# Fitting a Helical Minibinder to a Rap1a Immunity Protein

How does a small, soluble protein cover an oily patch while accommodating the polar groups around it? That is the problem posed by this site on a Rap1a immunity protein domain-containing protein from Novosphingobium, where largely hydrophobic helices lie beside an acidic loop.

Target sequence: MLFSLLAASALAKLDPQAEADLRCMAVFAVAASQNEEPDAGSIGAIMYYLGRLEGRTVDFNFQTYLLQLLNSSKYTVEVAQADAERCGKEMSDKASQLEVVGRMMQGGSESGGH

Starting binder, 73 residues: SSSSSSIESLKDFFKSAFKEAKEELEKKNNEEAKKMLKELEKREESVEESDDVTEIRITFIIFLVYTYLALKA

The predicted pose of the binder on its target:
Amino acid sequence: MLFSLLAASALAKLDPQAEADLRCMAVFAVAASQNEEPDAGSIGAIMYYLGRLEGRTVDFNFQTYLLQLLNSSKYTVEVAQADAERCGKEMSDKASQLEVVGRMMQGGSESGGH
Amino acid sequence: SSSSSSIESLKDFFKSAFKEAKEELEKKNNEEAKKMLKELEKREESVEESDDVTEIRITFIIFLVYTYLALKA
């Protein structure tokens, strides 16, 4: 249920757009987990939303907010599936406009983007 | 904007989360949980060997989400 790792920090202060971006990060984490090796597209999407969150929220602690989301009884598999439709469309629209999110591949892995 | 001390803190957090996830999976004690435990061990080893903050963060995000949603099922 609630992990002992949750510190009583700024758990309830994400604005609605940040909450939506966090949910999209989780959607693409699910997508990445569906393959034996995470594909570059899913990793890129995760990094895209993580970057938006860090750029919007000063001192964004992704571990704490992610655990808060995952431990919420309101965040069910069905909710995550509903989020997937919205997040998939948003990422598809961005992919049409954006160059490859190549910075996500910093750690010495230079997977070619599209 | 991560630093070396951030890497150690992140690995420590991942290890603690991994231990808790493993305990929950052991309570399930079924074939699905055994498969997930093997996957967790593989990913833990990958994180331990990495000095890349981005790789560690991505692996952590994927694992937490995958495990927790599976535990919710």
């Amino acid at each position: 249920m609630l992990f002992s790792l949750l510190a009583a920090s700024a758990l309830a202060k994400l604005d609605p757009q940040a909450e939506a971006d966090l949910r999209c990060m989780a959607v693409f984490a699910v997508a990445a987990s569906q393959n034996e090796e995470p594909d570059a597209g899913s990793i890129g999407a995760i990094m895209y939303y993580l970057g938006r969150l860090e750029g919007r929220t000063v001192d964004f602690n992704f571990q704490t907010y992610l655990l808060q989301l995952l431990n919420s009884s309101k965040y069910t598999v069905e909710v995550a599936q509903a989020d997937a439709e919205r997040c998939g469309k948003e990422m598809s629209d961005k992919a049409s406009q954006l160059e490859v999110v190549g910075r996500m591949m910093q750690g010495g892995s230079e997977s070619g983007g599209h | 904007s991560s630093s070396s001390s951030s890497i150690e803190s992140l690995k420590d957090f991942f290890k603690s989360a991994f231990k808790e996830a493993k305990e929950e999976l052991e309570k399930k004690n079924n074939e699905e949980a055994k498969k997930m435990l093997k996957e967790l061990e593989k990913r833990e080893e990958s994180v331990e060997e990495s000095d890349d903050v981005t790789e560690i963060r991505i692996t952590f995000i994927i694992f937490l989400v995958y495990t927790y949603l599976a535990l919710k099922a």

All structures and binding outcomes here are computed, with no experimental affinity measurements behind them. Mutations are always in the binder, and each variant is made from, and compared with, the running best.

## Variant 1

Problem: Can the Lys42Tyr and Val65Phe variant out-bind the starting design?

Solution: No, it is predicted to fall far short, with no reliable bound arrangement. In helix 3, Val65 originally nestles among target Ala26, Ala29, Leu66 and Leu70, where a phenyl ring may be too bulky. Lys42, in helix 2, had no stable contact, but its mutation could also contribute.

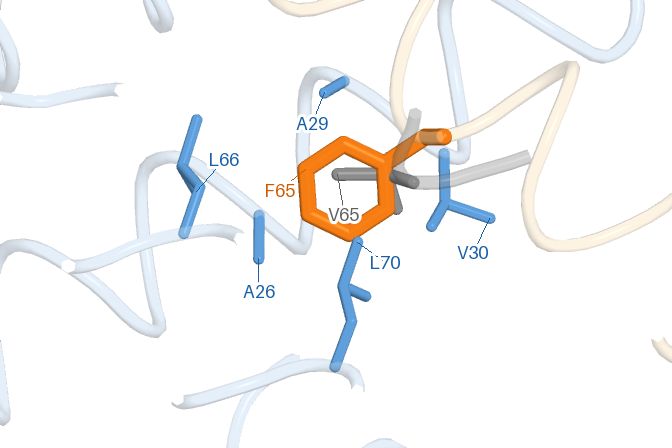
Val65Phe near target Ala29, Leu66 and Leu70, with the old side chain gray, the new one orange and target residues blue. Only one of the repeated predictions is pictured each time, with dashes for its possible hydrogen bonds; the description keeps to bonds found in a majority of the models.

## Variant 2

Problem: In which direction do Ala17Met, Ile58Val and Leu64Ser shift affinity?

Solution: Downward; predicted affinity drops. Met17 in helix 1 reaches target Leu67, but Val58 loses target Ile46. Leu64 lay against target Leu66, Leu67 and Leu70, a patch that serine only grazes. Leaving that oily surface uncovered is a plausible cost.

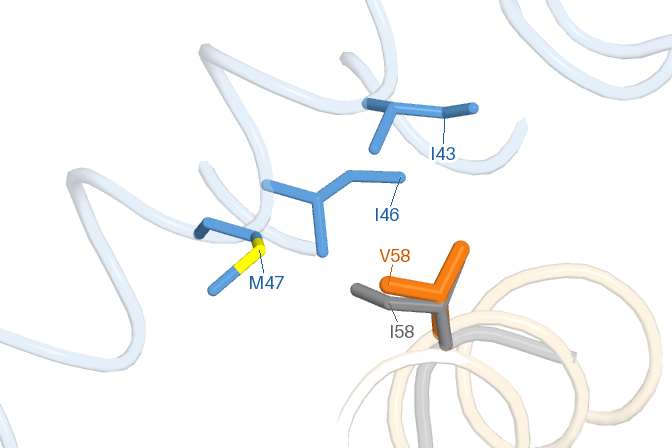
Ile58Val beside target Ile43, Ile46 and Met47.

## Variant 3

Problem: Do Leu10Glu, Glu20Leu and Tyr68Leu leave affinity intact?

Solution: No, computed affinity drops sharply. Glu10 hydrogen-bonds to target Gln63 but abandons the packing against target Phe62. Leu20 exchanges contacts with target Phe3 and Ser4 for target Leu2, while Leu68 keeps target Leu70 and loses Phe3. Helix 3 sheds other contacts too, so the damage may be distributed.

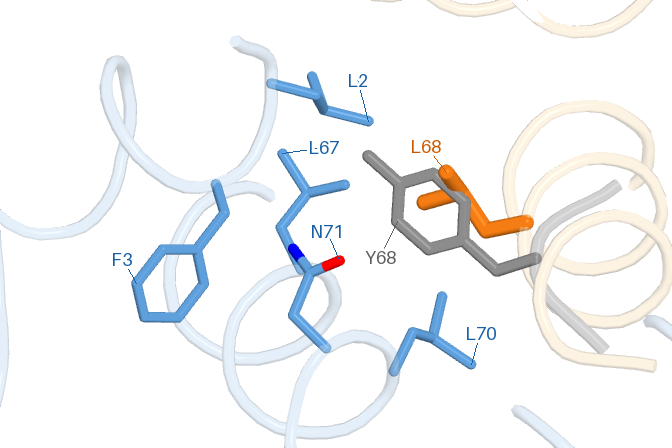
Tyr68Leu near target Phe3 and Leu70.

## Variant 4

Problem: Do Val65Ala and Lys72Leu weaken or strengthen binding?

Solution: They weaken it in the model. Ala65 touches target Ala29 and Val30 but no longer reaches Leu66 or Leu70. Near the binder's end, Leu72 cannot reproduce lysine's hydrogen bonds to the backbone of target Leu70, Ser72 and Tyr75. Either loss could matter.

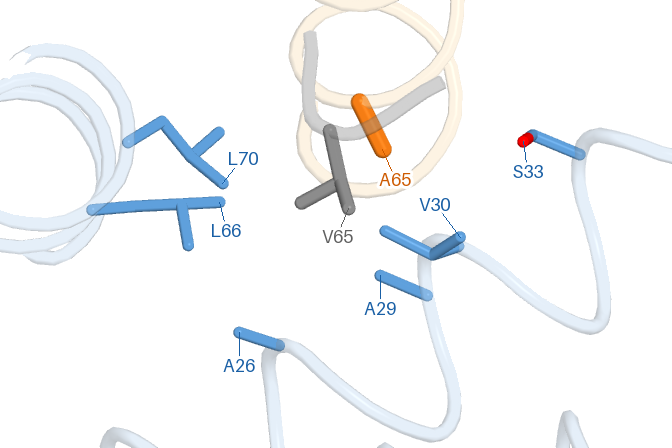
Val65Ala amid target Ala29, Val30, Leu66 and Leu70.

## Variant 5

Problem: Would Glu20Ala and Ile61Leu tighten or loosen the grip?

Solution: Loosen it greatly, by prediction; no dependable complex emerges. Ile61 sits among target Met25, Ile46, Phe62 and Leu66, and leucine's different branching may fit poorly there. Alanine also removes the group that hydrogen-bonded to target Ser4, so neither mutation can be singled out.

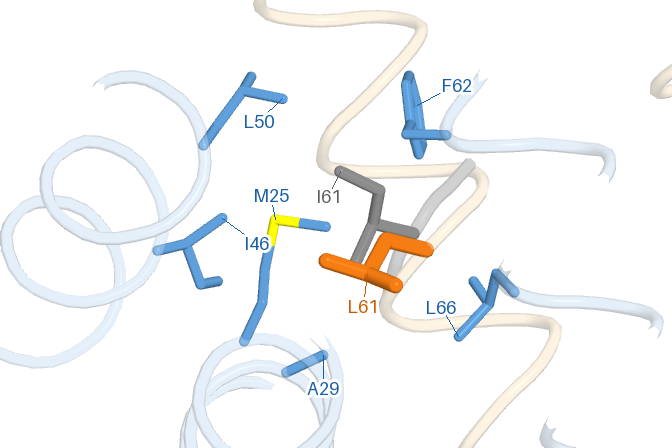
Ile61Leu among target Met25, Ile46, Phe62 and Leu66.

## Variant 6

Problem: Can the Phe13His and Glu20Leu variant out-bind the running best?

Solution: No, its modelled binding falls short. Phe13 in helix 1 covered target Leu5, Gln63 and Leu67, whereas histidine merely brushes Gln63. Leu20 finds no lasting partner, and binder Lys72 loses some contacts. Which loss matters is unresolved.

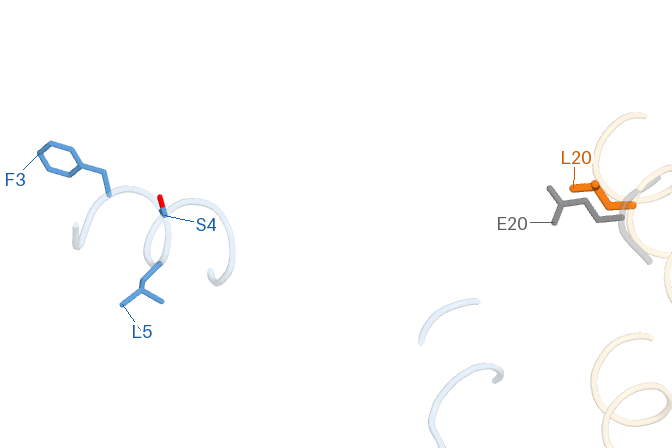
Glu20Leu beside target Phe3, Ser4 and Leu5.

## Variant 7

Problem: Which way do Ile58Val and Tyr66Glu move affinity?

Solution: Upward; predicted affinity rises, and this becomes the running best. Val58 retains target Ile43 and Ile46 but releases Met47. Glu66 lies against target Ser33, as tyrosine did, suggesting that this polar spot needs no ring. Binder Ile61 gains target Leu50, and binder Phe63 gains target Phe3. Ile58Val also appeared in variant 2, so its partners or their combination probably explain that decline.

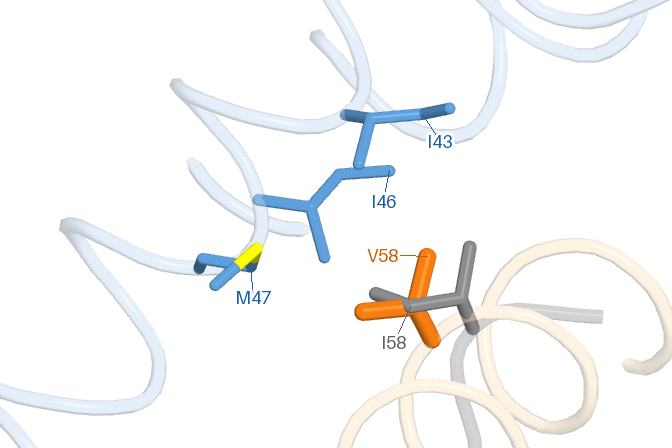
Ile58Val with target Ile43, Ile46 and Met47.

## Variant 8

Problem: Does affinity survive Thr54Met and Lys72Asn?

Solution: No, predicted affinity plunges, and the model cannot place the binder confidently. Beforehand, Thr54 in helix 3 rested on target Met47, and Lys72 only skimmed target Leu70. These modest contacts do not explain so large a loss.

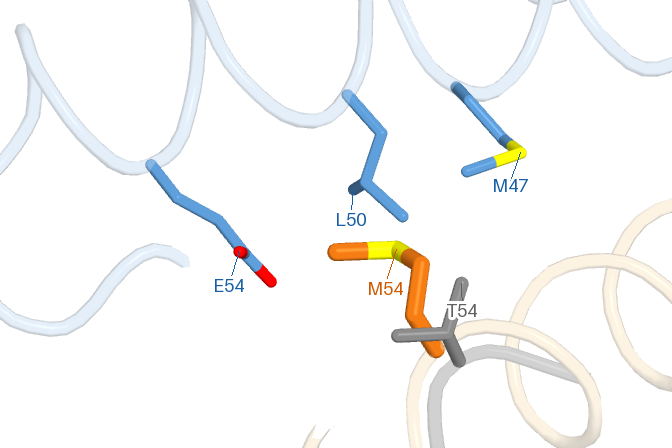
Thr54Met near target Met47, Leu50 and Glu54.

## Variant 9

Problem: Do Phe13Asp and Glu66Gln strengthen or weaken binding?

Solution: They strengthen predicted binding, and both carry forward. Asp13 hardly reaches target Gln63, where phenylalanine packed against both target Leu6 and Gln63. Gln66 stays on target Ser33, and several binder contacts with target Phe3 disappear. The contacts do not explain the gain, but an aromatic ring at position 13 appears dispensable.

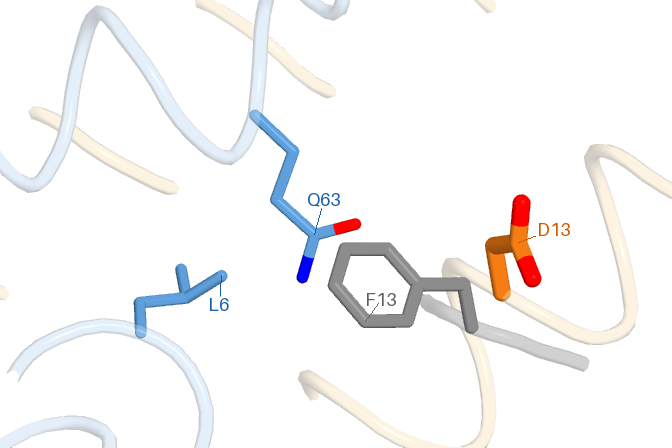
Phe13Asp beside target Leu6 and Gln63.

## Variant 10

Problem: Would Glu20Lys and Gln66Met tighten or loosen the grip?

Solution: Neither, in the prediction, so the running best stands. Lys20 gives up target Phe3 and the backbone hydrogen bond to target Ser4, while Met66 maintains contact with target Ser33. Unless the effects cancel, both positions are tolerant, which cautions against blaming Glu20 mutations alone for earlier declines.

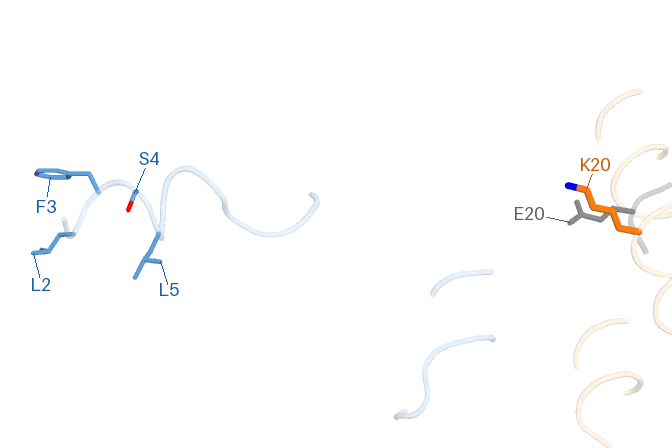
Glu20Lys near target Leu2, Phe3 and Ser4.

## Variant 11

Problem: Can the Glu44Lys and Arg57Lys variant out-bind the running best?

Solution: Yes, it is predicted to, and it takes over. Lys57 preserves arginine's salt bridge to target Glu54 and its packing on target Leu50 and Phe62. Position 44 has no stable contact either way, but neighboring binder Arg43 gains a backbone hydrogen bond to target Glu36 and touches target Pro38. A more positive helix 2 may suit that acidic loop.

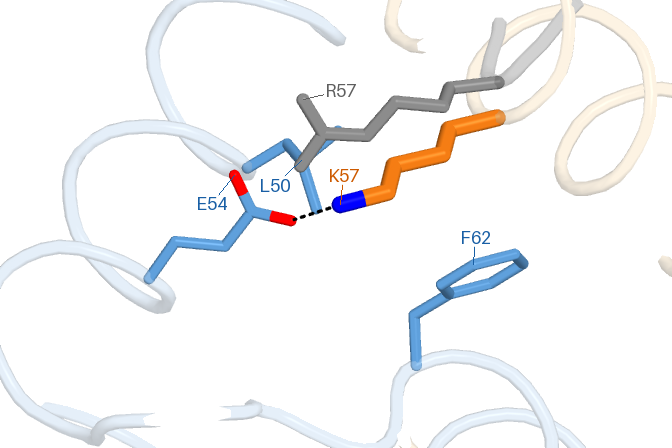
Arg57Lys with target Leu50, Glu54 and Phe62.

## Variant 12

Problem: In which direction do Glu39Ser and Arg43Ile shift affinity?

Solution: Neither; predicted affinity is about unchanged, and the pair is not kept. Ser39 loses target Glu36. Ile43 loses target Pro38 and the backbone hydrogen bonds to target Asn35 and Glu36. These loop contacts seem expendable, perhaps because water can satisfy the same polar groups.

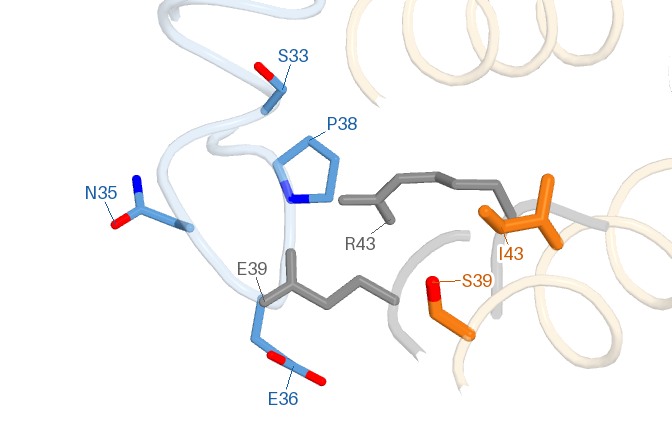
Arg43Ile and Glu39Ser beside target Asn35, Glu36 and Pro38.

## Variant 13

Problem: Do Leu10Ser and Ile62Glu leave affinity intact?

Solution: No, computed affinity falls steeply. Ser10 lets go of target Phe62. Ile62 in helix 3 contacted target Ala32, Ser33, Pro38 and Ile46, whereas glutamate keeps only Ala32. Both mutations remove hydrophobic packing, and a carboxylate in these mostly nonpolar surroundings is probably costly.

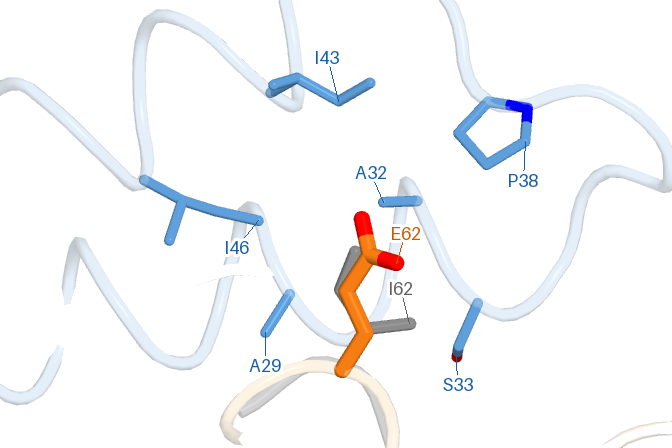
Ile62Glu among target Ala32, Ser33, Pro38 and Ile46.

## Variant 14

Problem: Do Arg43Met and Lys57Val weaken or strengthen binding?

Solution: They are predicted to weaken it. Met43 leaves the target loop. Short, uncharged Val57 keeps target Phe62 but loses Leu50 and the salt bridge to target Glu54. Since variant 12 tolerated losing Arg43, position 57 is the likelier cause.

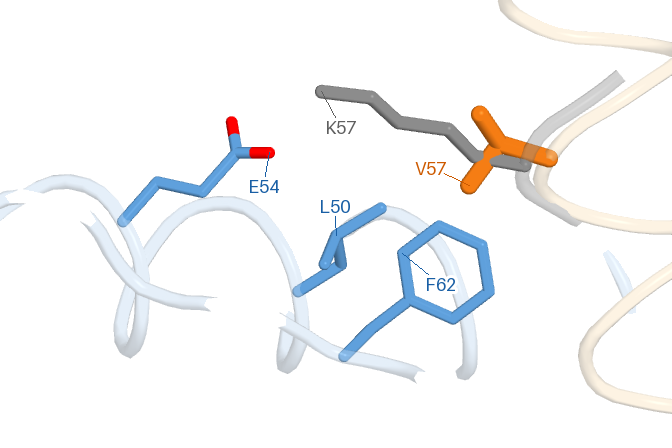
Lys57Val near target Leu50, Glu54 and Phe62.

## Variant 15

Problem: Would Ile62Leu and Lys72Glu tighten or loosen the grip?

Solution: Loosen it, according to the model. Leu62 keeps target Ile46 and gains Ala29, but loses Ala32, Ser33 and Pro38, hinting that shape matters alongside hydrophobicity. Neither residue at position 72 holds a stable contact, though the charge reversal could contribute.

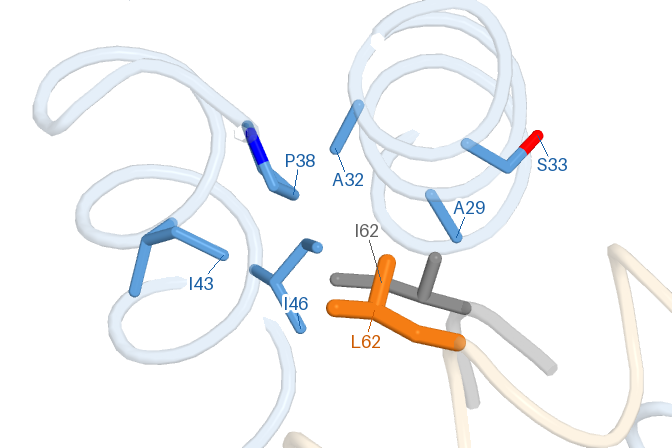
Ile62Leu amid target Ala29, Ala32, Pro38 and Ile46.

## Variant 16

Problem: Can the Glu39Ile, Leu64Ile and Gln66Glu variant out-bind the running best?

Solution: Yes, by prediction, and all three carry forward. Ile39 still touches target Glu36, possibly relieving repulsion between like charges. Ile64 retains target Leu66 and Leu67 while exchanging target Phe3 for Gln63, and Glu66 remains on target Ser33. The credit cannot be divided among them.

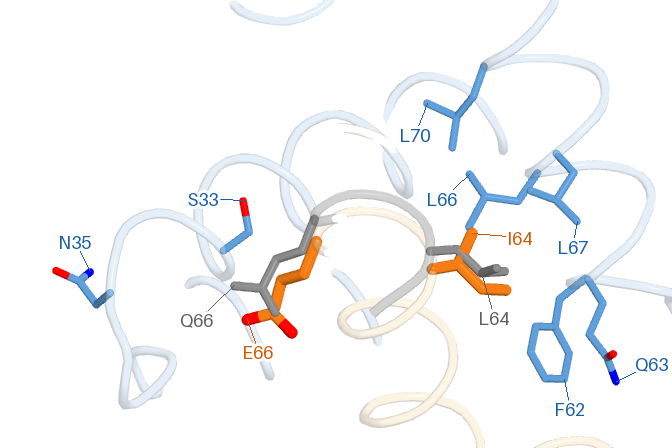
Leu64Ile and Gln66Glu with target Ser33, Gln63, Leu66 and Leu67.

## Variant 17

Problem: Which way do Ser2Leu and Thr54Met move affinity?

Solution: Neither way; predicted affinity holds roughly level, and the running best stays. Position 2, in the binder's tail, finds no partner before or after. Met54 adds target Leu50 to its Met47 contact without evident benefit. Its tolerance here points to Lys72Asn, the pairing or the earlier background as the trouble in variant 8.

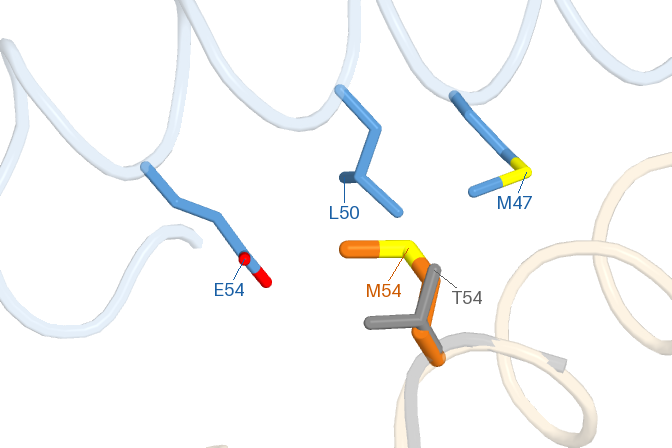
Thr54Met beside target Met47 and Leu50.

## The final design

Variant 16 is the overall best, predicted to bind far better than the starting design and with a confidently modelled interface. It carries Phe13Asp, Glu39Ile, Glu44Lys, Arg57Lys, Ile58Val, Leu64Ile and Tyr66Glu.

Final sequence: SSSSSSIESLKDDFKSAFKEAKEELEKKNNEEAKKMLKILEKRKESVEESDDVTEIKVTFIIFIVETYLALKA

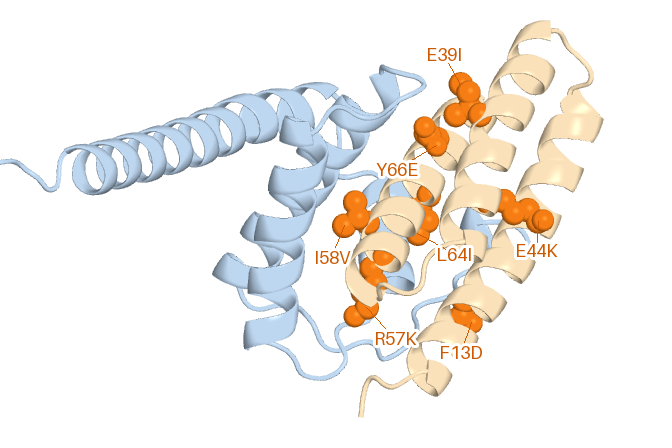
The final complex, with the target pale blue, the binder pale orange and side chains that differ from the start as orange spheres.

## What this target wants

The predictions favor a closely fitted hydrophobic face on binder helix 3, although every preference is inferred from combined mutations. Binder Ile61 and Ile62 pack around target Ile46, flanked by binder Val58, Phe60, Ile64 and Val65. Binder Leu10 helps cover target Phe62, and binder Tyr68 meets target Leu70. Position 57 favors a long, positive side chain that crosses target Leu50 and Phe62 to reach Glu54.

The rim is more forgiving. Binder positions 13 and 66 accept acidic residues in place of rings, and a less negative helix 2 appears to suit the target's acidic loop.

The predictions argue against polar replacements at binder positions 10, 62 and 64, resizing Val65, and substituting leucine for Ile61 or Ile62. Replacing binder Lys72 also warrants caution: every variant that does so has weaker predicted binding, even though that lysine makes no stable contact in the final complex.